Nanobody edits against an HTH arsR-type domain-containing protein

The target is an HTH arsR-type domain-containing protein from Campylobacterales.

Target sequence: MEKTKIQPKDYLRAISALNDETRVLILRFLQEYGESCVCDLELSLGMLQSRLSRHLKILMEAGYLEKERKGVWSHYYIAPQDWFREKALENIKMVDVKIPPQQKACPS

Starting nanobody, numbered sequentially along the chain: QVQLQESGGGLVQAGGSLRLSCAASGSSIRDYLAGWYRQAPGKQREFVAISMRGVSNYAGSVKGRFTISRDNAKNTVYLQMNSLEPEDTAVYYCNVRQDDDEYWGQGTQVTVSA

This is the structural model for those sequences.
Amino acid sequence: MEKTKIQPKDYLRAISALNDETRVLILRFLQEYGESCVCDLELSLGMLQSRLSRHLKILMEAGYLEKERKGVWSHYYIAPQDWFREKALENIKMVDVKIPPQQKACPS
Amino acid sequence: QVQLQESGGGLVQAGGSLRLSCAASGSSIRDYLAGWYRQAPGKQREFVAISMRGVSNYAGSVKGRFTISRDNAKNTVYLQMNSLEPEDTAVYYCNVRQDDDEYWGQGTQVTVSA
């Protein structure tokens, strides 16, 4: 697989999205449990307030997540846009975070 | 549109109990993530409890003492608060949300005296 250069503005966007404890926890949760709806993320993480959607939007716009609307809930999943983000996500696995148990209540 | 009205607050001595109610009107909140939050004077609003479809989670400081529940027939969310401590003194807010659709009540005061 060939490494491609990343533009400076895109690099800063990609890195800045990772400079937040909540966003790191969200990424690690999604790496562990896969696609999750916003309801299940709130229930599982417990400490997130009504602003979880803002963090998810930042991660999606930075090229780490994609979303799919299923009924009345959005579902988010890991989807790195390029090789750089794929490697950044691999590095995130090294971060020592306590990942809470998954709780599922979202209607299918 | 959903409108939320909290009730059940008041003054109680330490060790006592209160039950807060959050009556929803306008639309059913059955498929909303329901929650309780609180704000003490001079502090930021903090998470207390959330629930959806029989699954719940709690802030560590209230776990084992507080219970969130629902009555879908009455379109109402409850917070049972037992073993109250002075540190639980705050305005308590009800919240329901569904994706980007979010509503708050106006709050109810809970005061726990030593």

Nothing here was measured: all structures and all effects on binding are model predictions.

Mutant 1. S51→H, in the binder's CDR2, is predicted to bind better than the starting design. Serine and histidine both only graze target L43, while binder D99 gains packing against target S74. The contacts offer no direct explanation, so histidine may act through the shape of the loop. The edit is carried forward.

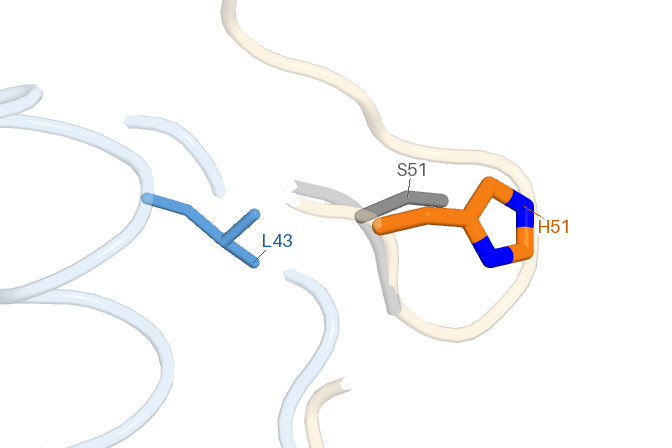
S51→H beside target L43, with the old side chain in gray, the new one in orange and target residues in blue. The close-ups each come from a single predicted structure, whose polar contacts are dashed; only those that persist from model to model count as bonds in the text.

Mutant 2. With D100→P in CDR3, predicted affinity is far lower than for the best design so far. The aspartate has no lasting contact with the target, and the mutant cannot be placed reliably. Proline restricts the backbone, which may disturb neighbouring binder D99 and its salt bridge to target R69. The edit is dropped.

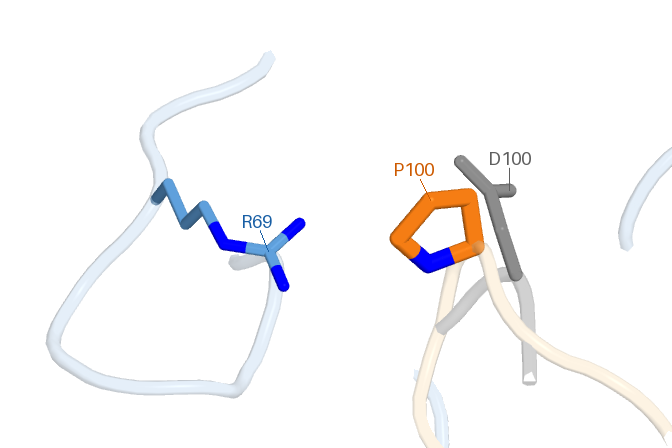
D100→P, shown with target R69.

Mutant 3. L33→F, in CDR1, is expected to give a much weaker binder. The leucine nestles against target E42, L43 and W73, whereas the phenylalanine leaves the binding mode uncertain. A rigid ring is probably too bulky for this spot, and leucine stays.

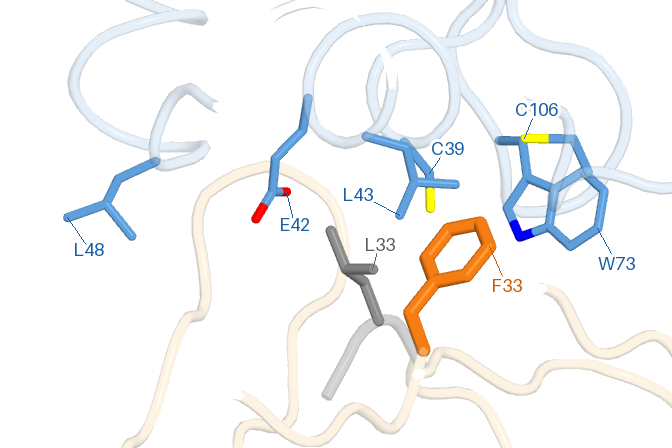
L33→F among target C39, E42, L43, L48, W73 and C106.

Mutant 4. V55→N, in CDR2, leaves predicted affinity about the same. Asparagine keeps valine's packing against target L43, Q103 and A105 and adds a hydrogen bond to the backbone of target K104. Nearby, the backbone of binder S56 bonds to target Q103, and binder N57 meets target G46. The cost of shedding water from polar groups may offset these gains. Valine is retained.

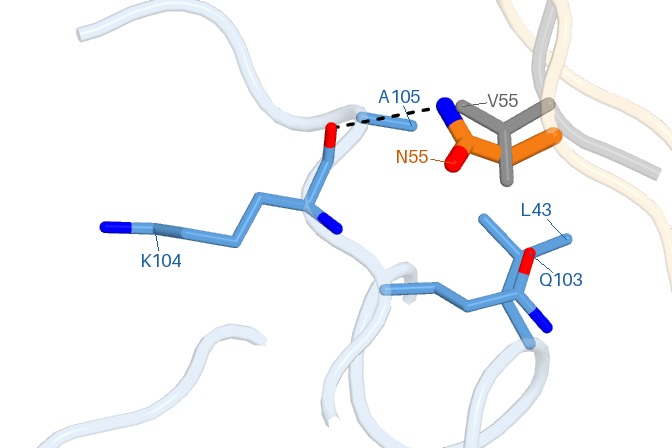
V55→N with target L43, Q103, K104 and A105.

Mutant 5. I50→W + V55→F, both in CDR2, is predicted to bind far worse. Binder I50 lies against target E42 and L43, and binder V55 also leans on that leucine. With the aromatics in place, no dependable complex emerges. Crowding is plausible, but either ring could be responsible, and neither is kept.

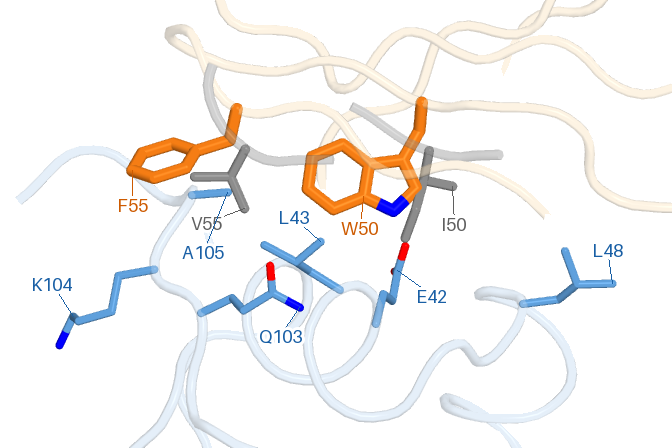
I50→W + V55→F with target E42, L43, L48, Q103, K104 and A105.

Mutant 6. Predicted affinity is lower for H51→K + V55→I. The pair puts a positive charge where histidine brushes target L43, and enlarges the side chain facing target L43, Q103 and A105. The resulting pose is too uncertain to interpret, and the effects cannot be separated. Both edits are discarded.

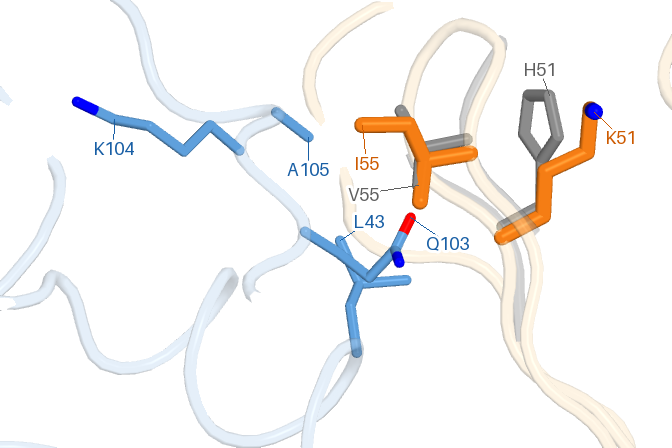
H51→K + V55→I with target L43, Q103, K104 and A105.

Mutant 7. R97→A + D99→E, in CDR3, is expected to be a stronger binder. The salt bridges from binder 97 to target E42 and from binder 99 to target R69 disappear. Instead, alanine sits against target Q49, and the glutamate's backbone hydrogen-bonds to it. Glutamate also rests against target R69 and keeps the hydrogen bonds to S74, though it loses W73. Elsewhere, binder W104 reaches target L48, and binder M52 takes over from V55 against target L43. CDR3 seems to settle into a better fit, though neither edit can be credited alone. This becomes the best design so far.

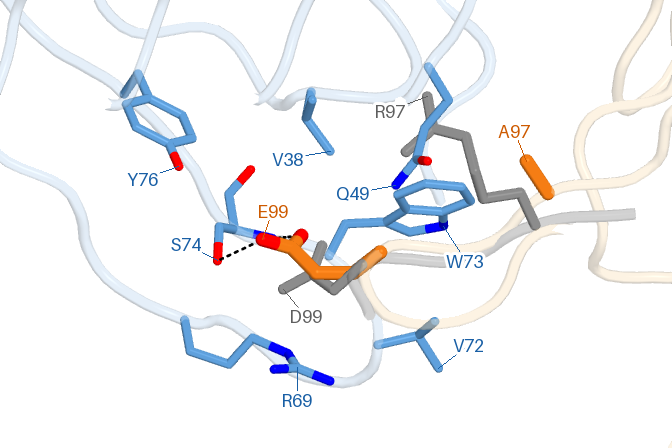
R97→A + D99→E with target V38, Q49, R69, V72, W73, S74 and Y76.

Mutant 8. L33→I + S56→T, in CDR1 and CDR2, is predicted to bind much worse. Isoleucine keeps target E42 but trades L43 for C39 and W73, while threonine, like serine, only skims target Q103. Binder R53 loses its hydrogen bond to the backbone of target A105, and binder E99 leaves target R69. Both new side chains branch close to the backbone, and either might shift the fit. The pair is dropped.

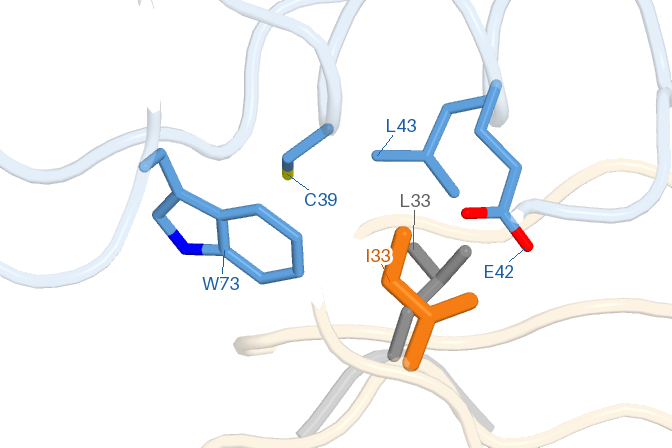
The L33→I edit with target C39, E42, L43 and W73.

Mutant 9. S56→G also gives far lower predicted affinity. Contact with target Q103 remains marginal, yet the same links as in mutant 8 vanish: binder R53 to the target A105 backbone, and binder E99 to target R69. Serine may help hold CDR2 in shape, a role that flexible glycine would fill poorly. S56 stays.

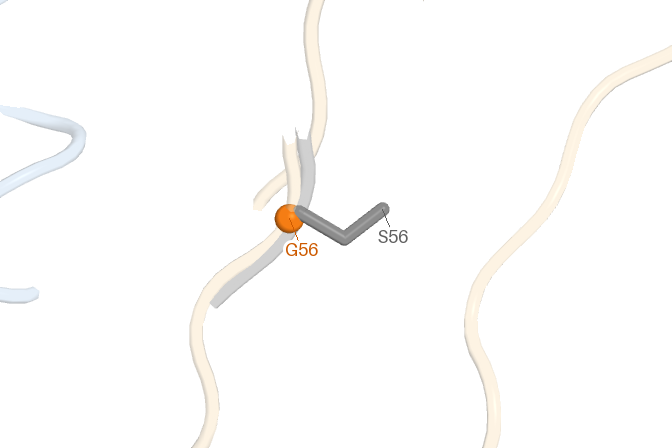
S56→G, with no target residue close enough to be drawn.

Mutant 10. I50→L is predicted to bind better. The side chain stays against target L43 but exchanges the helical E42 for G46 in the following loop, while binder M52 loses touch with target L43. Leucine has the same size as isoleucine but branches farther out, which may suit the surface left open by the target's glycine. It joins the best design so far.

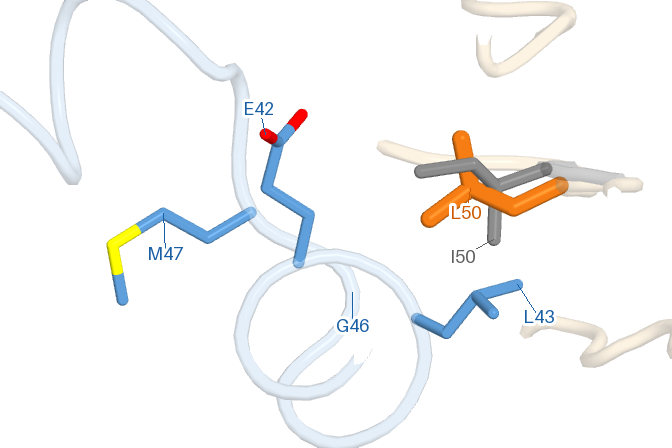
I50→L with target E42, L43, G46 and M47.

Mutant 11. Predicted binding is essentially unchanged by the reversion E99→D. Aspartate restores the salt bridge to target R69 and the contact with W73, and keeps the hydrogen bonds to Q49 and S74. Binder L33 slips off target L43. Since either acid serves here, R97→A probably drove the gain in mutant 7, although position 50 has changed since then. Glutamate remains.

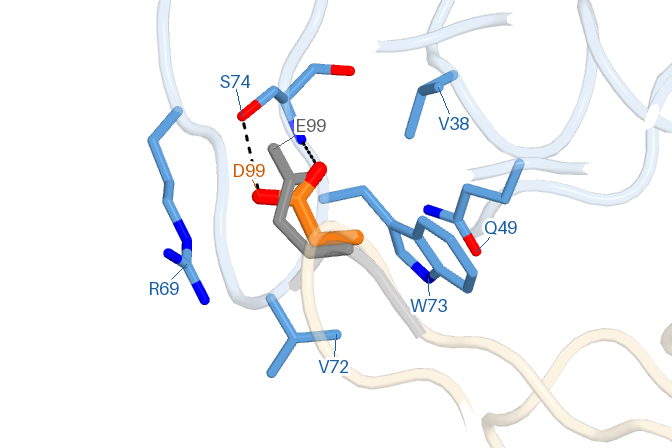
E99→D with target V38, Q49, R69, V72, W73 and S74.

Mutant 12. L33→F, now on the updated design, is expected to be a far weaker binder. Leucine here fits against target C39, E42 and L43, and phenylalanine again yields no trustworthy pose. The intervening edits apparently make no room for a ring, so the edit is rejected.

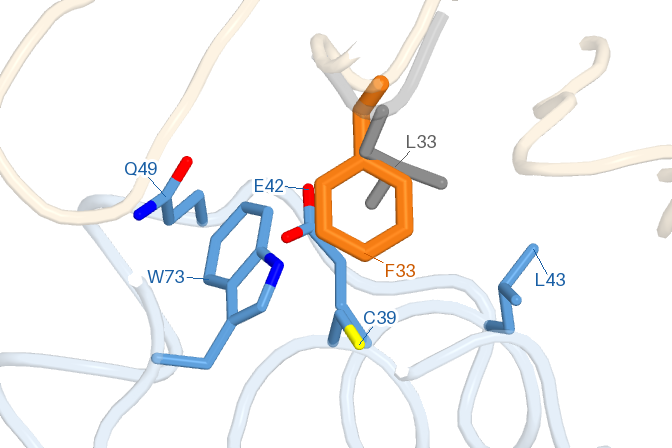
L33→F with target C39, E42, L43, Q49 and W73.

Mutant 13. D101→E, in CDR3, makes little difference to predicted affinity. Both acids sit at the fringe of the interface, scarcely reaching target Q49. The charge is conserved and the extra length finds no new partner, so aspartate is kept.

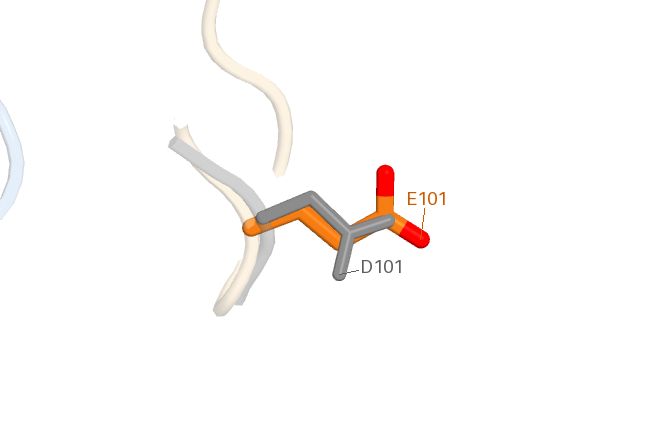
D101→E, with no target residue near enough to show.

Mutant 14. H51→D is predicted to bind far worse. Histidine has only glancing contact with target L43, yet with aspartate the complex cannot be modelled with confidence. The contacts do not explain this. Taken with the lysine in mutant 6, it hints that a full charge here unsettles CDR2. Histidine stays.

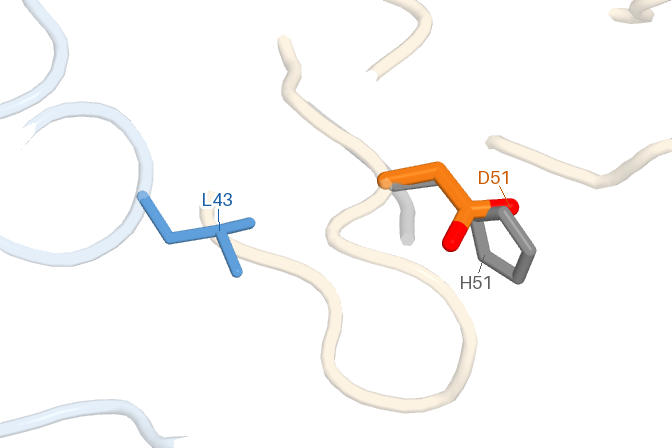
H51→D laid onto the earlier design's pose, beside target L43.

Mutant 15. With L33→Y, predicted affinity is much lower. Leucine's fit against target C39, E42 and L43 gives way to an ill-defined pose. Tyrosine behaves like phenylalanine despite its hydroxyl, which points to ring size or shape as the likely problem. The edit is not kept.

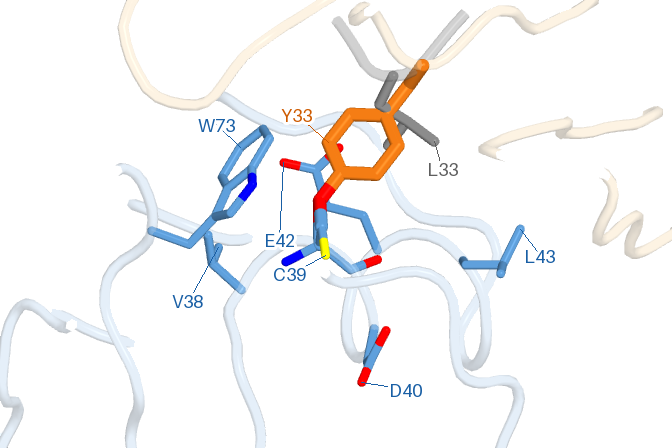
L33→Y with target V38, C39, D40, E42, L43 and W73.

Mutant 16. D100→P, tried on the current design, is expected to give a stronger binder. Aspartate lightly touches target Q49 and R69, and proline only Q49. The backbone of binder D101 gains a hydrogen bond to target Q49, while binder E99 gives up its packing against target R69 and S74. The contrast with mutant 2 suggests that proline stiffens CDR3 usefully once the loop has turned toward Q49, as it does in mutant 7. The edit is carried forward.

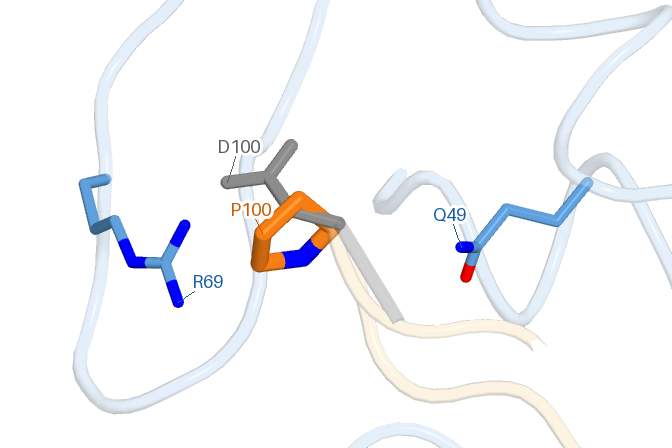
D100→P with target Q49 and R69.

Mutant 17. G54→D, in CDR2, is predicted to bind about as well as the best design so far. Neither residue makes consistent contact with the target, though binder R53 loses its packing against target A105. The new charge probably faces solvent. Glycine is retained.

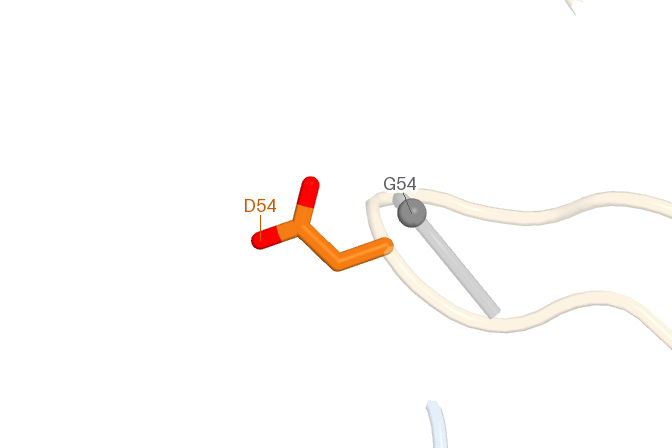
G54→D, with no target residue within drawing range.

The best design overall is mutant 16, which carries I50→L + S51→H + R97→A + D99→E + D100→P. It is predicted to bind far better than the starting design, with moderate confidence in the modelled interface.

Final sequence: QVQLQESGGGLVQAGGSLRLSCAASGSSIRDYLAGWYRQAPGKQREFVALHMRGVSNYAGSVKGRFTISRDNAKNTVYLQMNSLEPEDTAVYYCNVAQEPDEYWGQGTQVTVSA

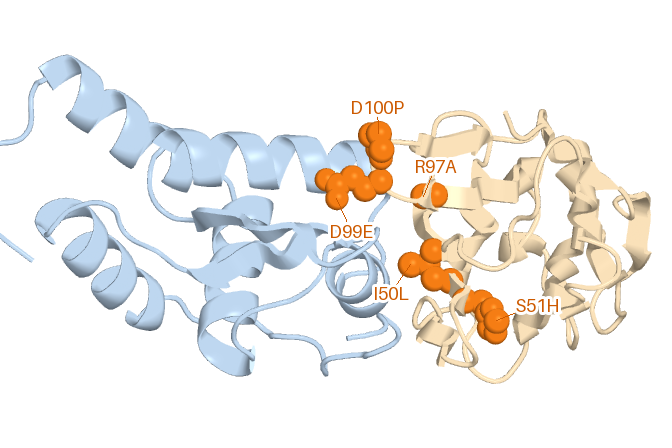
The whole final complex, with the target in pale blue, the binder in pale orange and side chains that differ from the start as orange spheres.

The predictions favor medium-sized nonpolar side chains around the target's C39 to G46 stretch. Binder L33 meets target C39 and E42, and binder L50 covers target L43 and G46. Binder M52 lies against target C39, W73 and A105, while binder R53 and N57 hydrogen-bond to the backbones of target A105 and L43, respectively. Framework residues contribute too, with binder F47 on target G46, and binder Y37 and W104 on target L48. These supporting positions, from M52 onward, are never edited, so their preferences remain untested.

In CDR3, the predictions favor a close approach to target Q49 over the starting salt bridges. That means alanine at 97, either acid at 99 to hydrogen-bond with target S74, and proline at 100 only in that setting. Binder Q98 rests against target V72 and W73, and binder E102 bonds to target S50.

Binder H51 and S56 are worth keeping despite their slight contacts, whereas positions 54, 55 and 101 tolerate the single polar or acidic edits tried. The predictions argue against aromatics at 33, aspartate at 51, glycine at 56 and paired aromatics at 50 and 55.